# Mutations in a minibinder against a fungal TUDOR domain protein

The binder covered a surface of strands, a glycine-rich loop and a second loop on the hypervirulence associated protein TUDOR domain-containing protein from Agaricomycetes. No binder was made or assayed, and all structures and outcomes were computed.

Target sequence: MSSNQFSVGDRVEYQGIGGGNVENSTTHGEVTGIVQSKQEANEAGVQANASKDDPRYVIRNDNTGKETAYKPQNIKGVEGSD

Starting 79-residue binder: MSLLKKELEKAVLEIDEWQPNPEDVEIIFERFEKKHPEEFKKILSDKDKKKILKIADESNPNNIKEAKNEIKKVFKEIQ

Structure prediction before any mutation:
């Protein structure tokens, strides 16, 4: 059983290095896409080795404005879920 | 070349799937600077840091090989 944990438009906190386990690396962005294949990643302008069972989330970084792809494990939370 | 320089170059060029968000690169620089503050300054000048960050910022799937090669050149020219 698997499903997408995050949606386009979500504001997220994430860690982009060390497999998502580096405490001082937390940053923020907005999910702008979900890619499930290399073709979808290429169309989104990102580098990712994605598949249906191993999707990547395209996140626009708040500090740099650059979109890059990350694994679900890199995402640590969704902002505004009070 | 120093061991720290070699480790720094490896860390930058081996970002997972090599998707060089400049902030990811900057965090790598900060981690190495914390570990070896005096030696890090000698290896990587502010000019070199900005050059690498600009290369990462401008990288995309179409130029990723060239971007990696440019970063390797920056490290090669460091004493």
């Amino acid at each position: 059983m698997s499903s997408n944990q995050f949606s386009v438009g979500d504001r997220v906190e994430y860690q982009g290095i060390g497999g998502g386990n580096v405490e001082n690396s937390t940053t923020h962005g907005e999910v702008t896409g979900i890619v499930q294949s290399k073709q979808e990643a290429n169309e989104a302008g990102v580098q990712a080795n994605a598949s249906k069972d191993d999707p990547r989330y395209v996140i626009r970084n708040d500090n740099t404005g650059k979109e890059t792809a990350y694994k679900p494990q890199n995402i640590k939370g969704v902002e505004g879920s009070d | 070349m120093s061991l720290l320089k070699k480790e720094l170059e490896k860390a930058v060029l081996e970002i997972d799937e090599w998707q060089p968000n400049p902030e990811d690169v900057e965090i790598i620089f900060e981690r190495f600077e914390k570990k070896h503050p005096e030696e890090f300054k000698k290896i990587l000048s502010d000019k070199d840091k900005k050059k690498i960050l600009k290369i990462a910022d401008e990288s995309n799937p179409n130029n990723i090989k060239e971007a990696k090669n440019e970063i390797k050149k920056v490290f090669k020219e460091i004493q």

Each candidate was derived from and compared with the incumbent, the best design so far. Residues belong to the binder unless assigned to the target.

## E to F at position 17, Q to N at 19, D to E at 24, I to T at 28

E17 formed a salt bridge with target R56, Q19 hydrogen-bonded to the target backbone, D24 bonded to target Y70, and I28 touched target I17. By the model, the candidate was far less likely to bind. No reliable pose emerged, and losing the salt bridge was one possible cause.

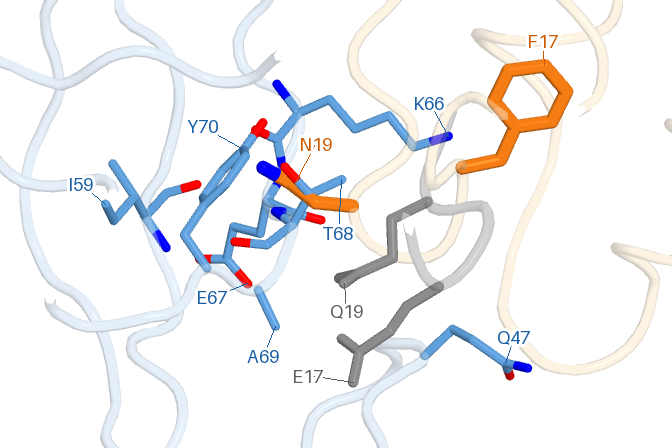
Q to N at position 19 and E to F at 17, overlaid near target Q47 and T68 (old side chains gray, new orange, target blue). Here and below, any dashes link polar atoms that lie close in one sampled model; only those that persist from model to model count as bonds in the text.

## D to E at position 16, P to Q at 22

D16 had no stable contact, while P22, in helix 2, rested against target T64 and K66. Predicted binding became much less likely. The placement was uncertain; proline's rigid ring may have helped shape the helix start.

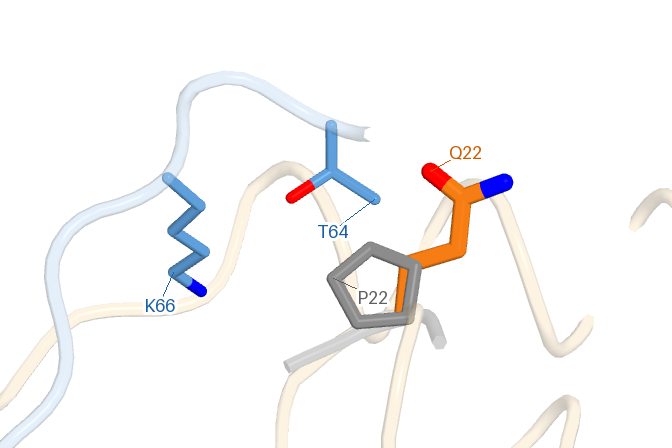
P to Q at position 22, overlaid near target T64 and K66.

## N to D at position 21, E to F at 23, I to L at 27, D to S at 57

N21 hydrogen-bonded to target T64, and E23 to target T27, N61 and N63. I27 touched target I17 and S25, and D57 grazed target K66. The candidate was more likely to bind, by the model, and became the incumbent.

F23 lay across target G16, S25, T26 and T27, and L27 met target G16, G19 and S25. D21 retained the bond to target T64, S57 remained peripheral, and D24 gained a bond to the backbone of target I17. A flat ring plausibly suited this patch of small residues, although no mutation was isolated.

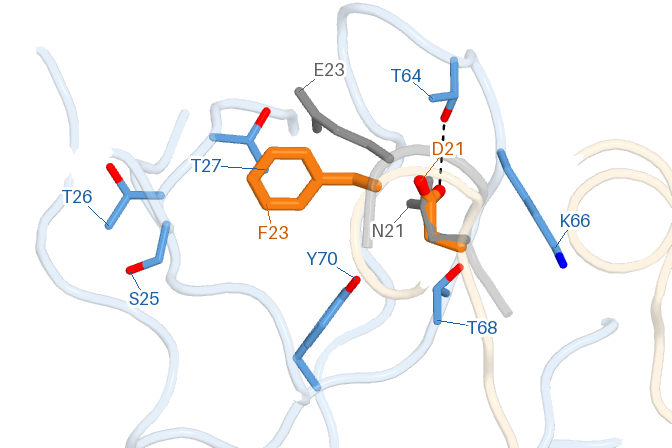
E to F at position 23 and N to D at 21, with target S25, T27 and T64.

## D to E at position 16, Q to N at 19

In the loop before helix 2, D16 now paired with target K71, and Q19 touched target Q47. The model rated binding more likely, and both mutations were kept. E16 preserved the salt bridge, N19 made only faint contacts, and D21 gained a hydrogen bond to target N61. A longer acid and shorter amide may have let the loop settle better.

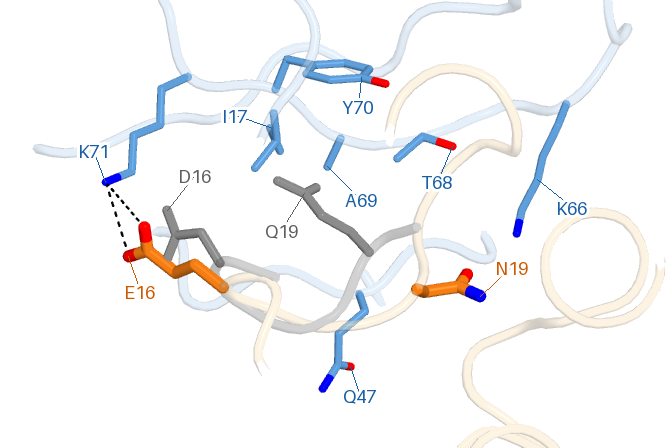
Q to N at position 19 and D to E at 16, with target Q47 and K71.

## E to K at position 17, F to Y at 23

E17 engaged target R56 and the backbone of target N49, while F23 covered the patch around target S25. This candidate was far less likely to bind, by the model. It lacked a dependable pose, perhaps because lysine put a positive charge beside the target's arginine.

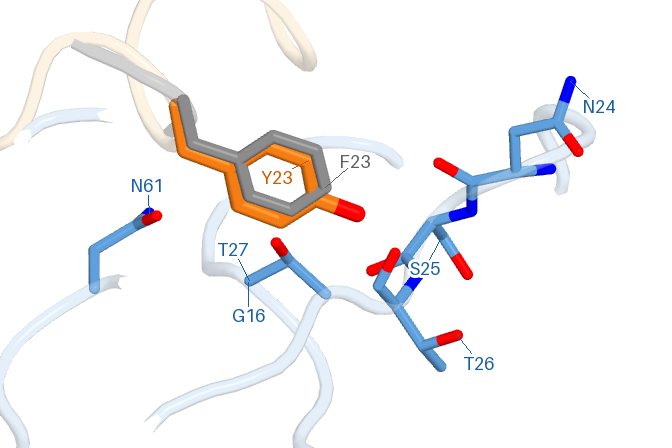
F to Y at position 23, overlaid near target G16, S25 and T27.

## E to A at position 16, P to S at 20, R to H at 31, P to A at 61

E16 paired with target K71, the P20 backbone bonded to target K66, R31 bonded to the backbone of target G18, and P61 touched target G45 through Q47. The modelled likelihood of binding fell sharply. No trustworthy complex resulted, possibly reflecting lost polar contacts and looser loops.

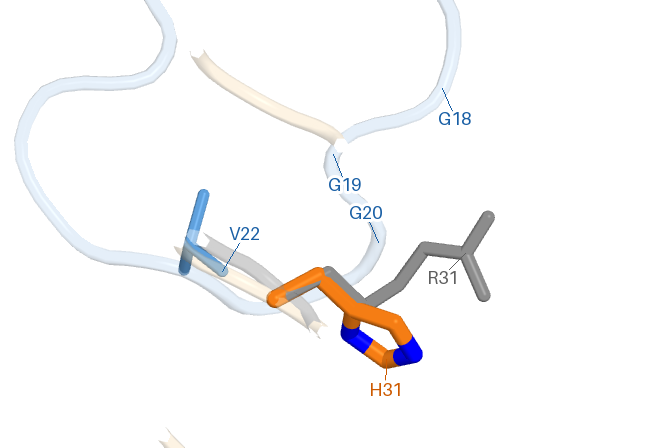
R to H at position 31, overlaid near target G18 and G19.

## P to E at position 22, D to L at 24

P22 touched target T64, and D24 hydrogen-bonded to target Y70 and the backbone of target I17. Binding was predicted to be far less likely. The pose was unresolved, and leucine's inability to accept those bonds probably contributed.

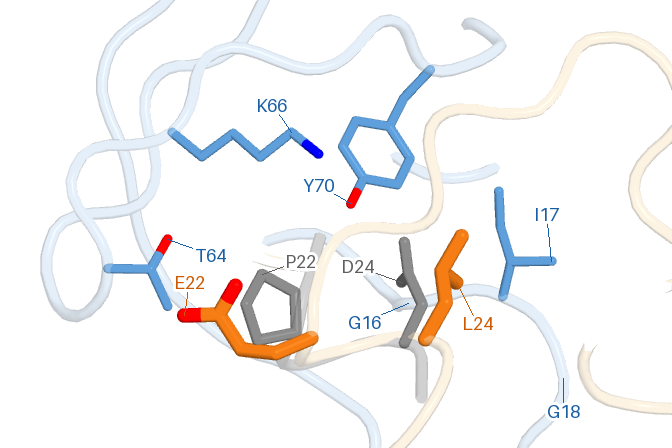
D to L at position 24 and P to E at 22, overlaid near target I17, T64 and Y70.

## V to I at position 12, E to K at 30

V12, in helix 1, had no lasting contact, and E30 leaned on target V22. By the model, this pair was more likely to bind, and it was carried forward. I12 stayed off the interface and K30 still touched target V22, so the contacts did not explain the gain.

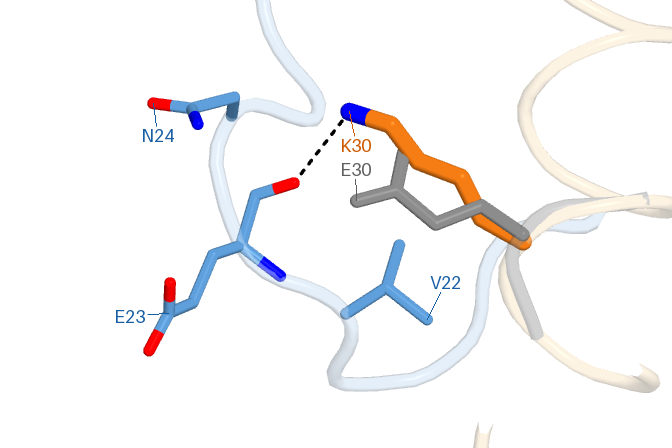
E to K at position 30, with target V22, E23 and N24.

## F to L at position 23, K to S at 34

F23 covered target G16 and S25 through T27, while K34 brushed target N21 and V22. The model judged binding much less likely. L23 shifted to target Y14, T27 and N61, S34 made no stable contact, and D21 lost target N61. Branched leucine apparently replaced the flat ring poorly.

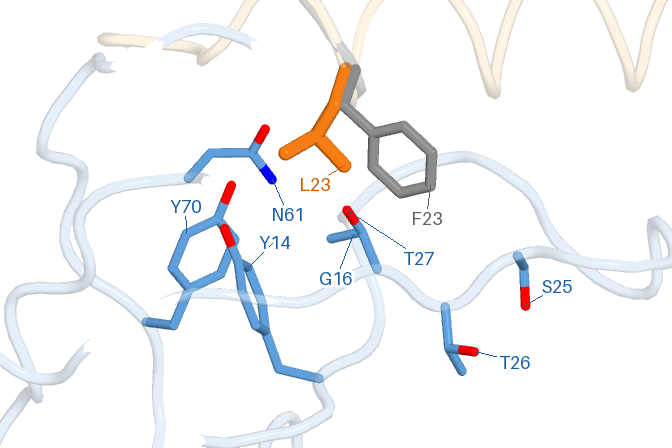
F to L at position 23, with target Y14, T27 and N61.

## D to V at position 21, R to D at 31

D21 hydrogen-bonded to target N61 and T64, and R31 to the backbone of target G18. Computed binding was far less likely. No convincing placement was found; valine's side chain cannot hydrogen-bond, and aspartate presumably could not replace arginine as a donor.

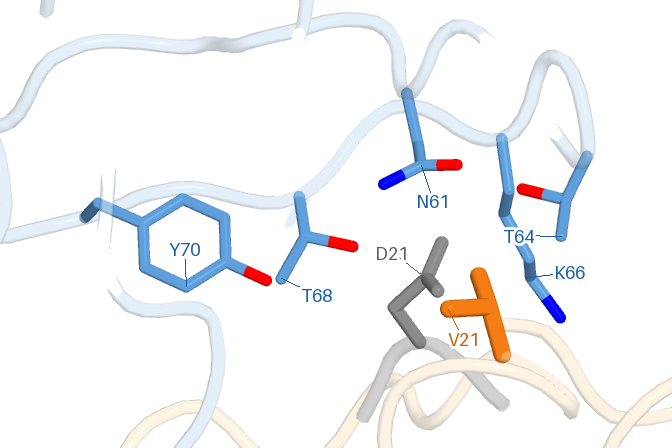
D to V at position 21, with target N61 and T64.

## L to I at position 27, R to K at 31

L27 touched target G16, G19 and S25, and R31 met target G18 and G19. The candidate was about as likely to bind, by the model, and the incumbent stayed. Both new residues reached target V22, and K31 kept the backbone bond to target G18, suggesting that similar chemistry sufficed.

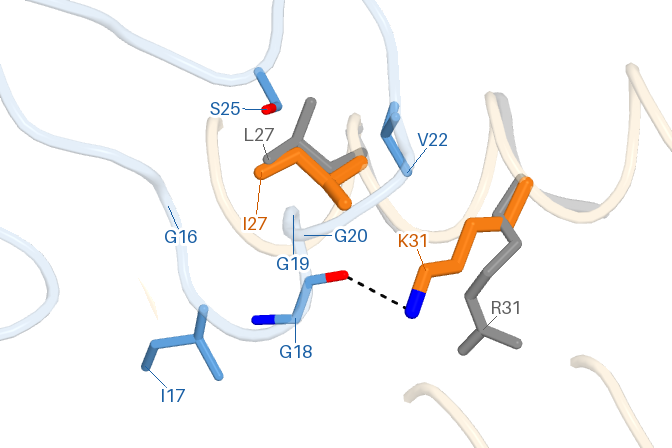
L to I at position 27 and R to K at 31, with target G18, V22 and S25.

## F to L at position 23, I to H at 28

F23 spanned target G16 and S25 through T27, and I28 rested on target G18. Predicted binding became far less likely. H28 retained its contact, but L23 lost target S25 and T26, and D21 again lost target N61. The ring may also have helped position its neighbors.

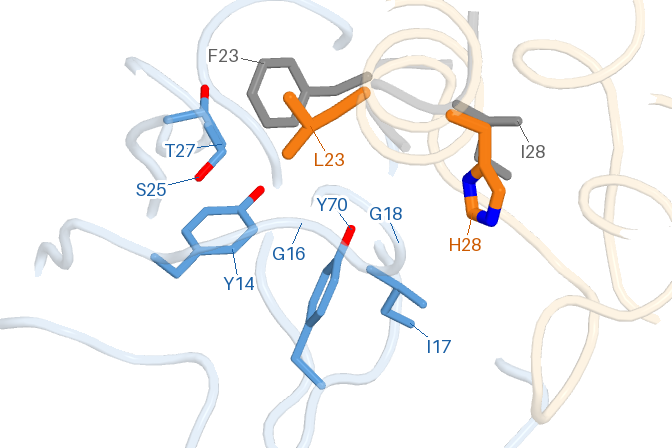
F to L at position 23 and I to H at 28, with target G16, G18 and T27.

## N to L at position 19, D to I at 24

N19 only grazed the target, whereas D24 bonded to target I17 and Y70. The model found this candidate much less likely to bind. Its pose was unreliable, again consistent with a need for a hydrogen-bond acceptor at position 24.

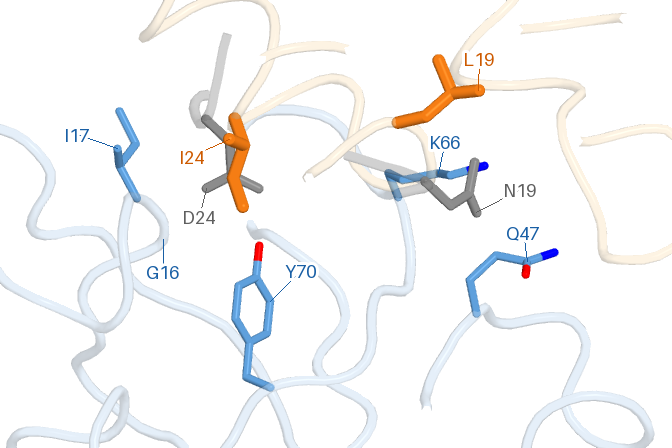
D to I at position 24 and N to L at 19, with target I17, Q47 and Y70.

## E to L at position 17, P to N at 22

E17 paired with target R56, and P22 sat against target T64. By the model, the chance of binding dropped steeply. No clear pose remained, and losing either the charge or the proline could have been responsible.

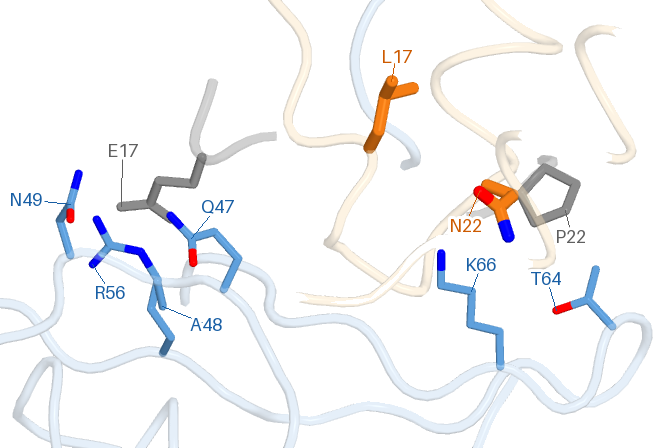
E to L at position 17 and P to N at 22, overlaid near target R56 and T64.

## M to S at position 1, N to K at 69

Neither the terminal M1 nor N69, in helix 5, contacted the target consistently. The candidate was more likely to bind, by the model, and replaced the incumbent. Both new residues stayed off the interface; E17 added contact with target Q47, but the cause of the gain was unclear.

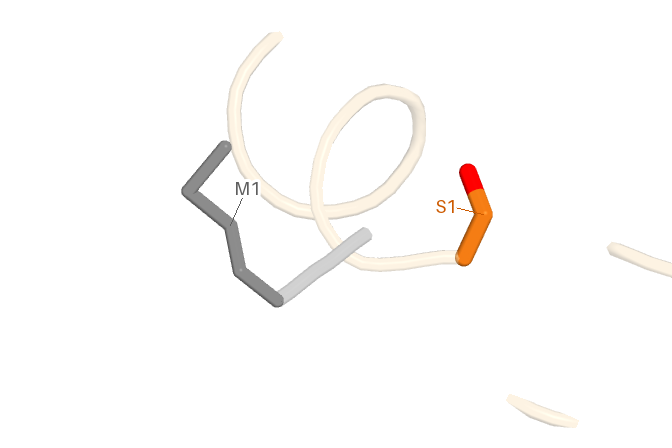
M to S at position 1, with the old binder overlaid and no target residue nearby.

## E to D at position 16, F to Y at 23, I to L at 28, S to A at 57

E16 paired with target K71, F23 covered the patch around target S25, I28 touched target G18, and S57 grazed target K66. Modelled binding was far less likely. D16, L28 and A57 preserved their contacts, while Y23 bonded to the backbone of target S25 and D21 lost target N61. Accommodating the hydroxyl may have disturbed the neighboring fit.

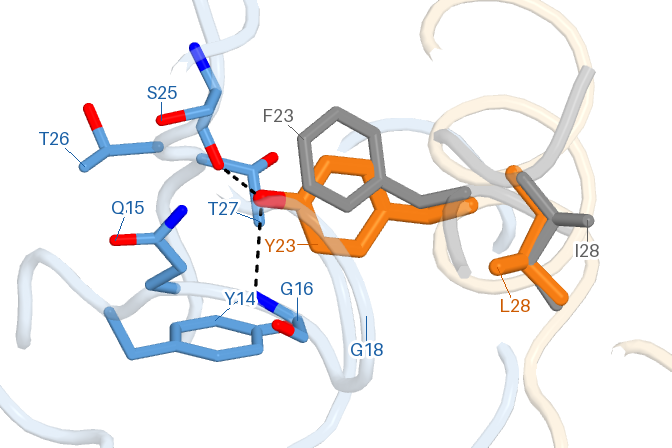
F to Y at position 23 and I to L at 28, with target G18, S25 and T27.

## D to S at position 21, I to L at 28, R to A at 31, P to L at 61

D21 bonded to target N61 and T64, I28 and R31 met target G18, and P61 touched target G45 through Q47. The model rated binding much less likely. The binder could not be placed reliably, perhaps because the shorter side chains at 21 and 31 sacrificed hydrogen bonds.

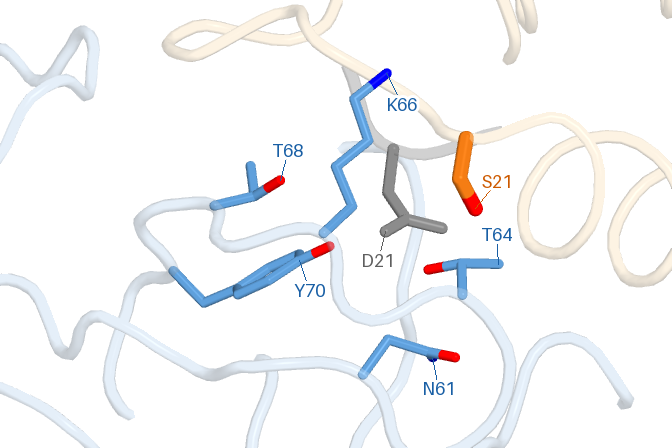
D to S at position 21, with target N61 and T64.

## The resulting design and the target's preferences

The best design arose when S1 and K69 joined the previously retained I12, E16, N19, D21, F23, L27, K30 and S57. By the model, it was far more likely to bind than the start, with a confidently predicted interface.

Final sequence: SSLLKKELEKAILEIEEWNPDPFDVELIFKRFEKKHPEEFKKILSDKDKKKILKIASESNPNNIKEAKKEIKKVFKEIQ

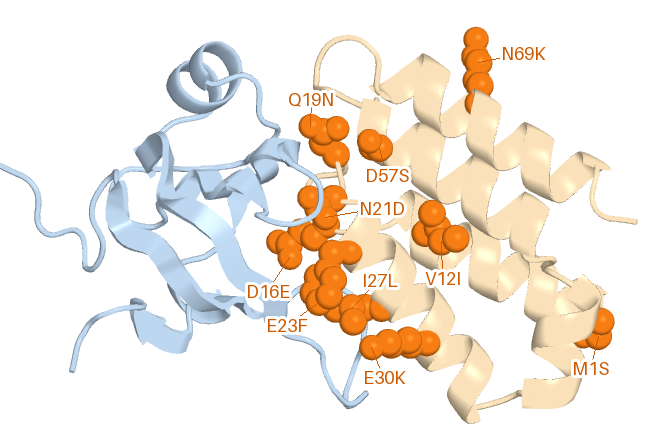
The final complex, with the target pale blue, the binder pale orange and mutated side chains as orange spheres.

The predictions favored acidic residues at binder positions 16 and 17, facing target K71 and R56. They also favored aspartate at 21, bonding to target N61 and T64, and at 24, bonding to target I17 and Y70. Phenylalanine at 23 covered the small residues around target S25. Along the glycine-rich loop, leucine or isoleucine served at 27, and arginine or lysine at 31. Prolines at 22 and 61 supplied packing, while the backbone at 20, 56 and 59 held target K66.

The predictions disfavored candidates that removed the acid at 17, replaced the interface prolines, put hydrophobic residues at 21 or 24, or exchanged F23 for leucine or tyrosine. Because mutations always came in groups, each of these preferences remained an inference.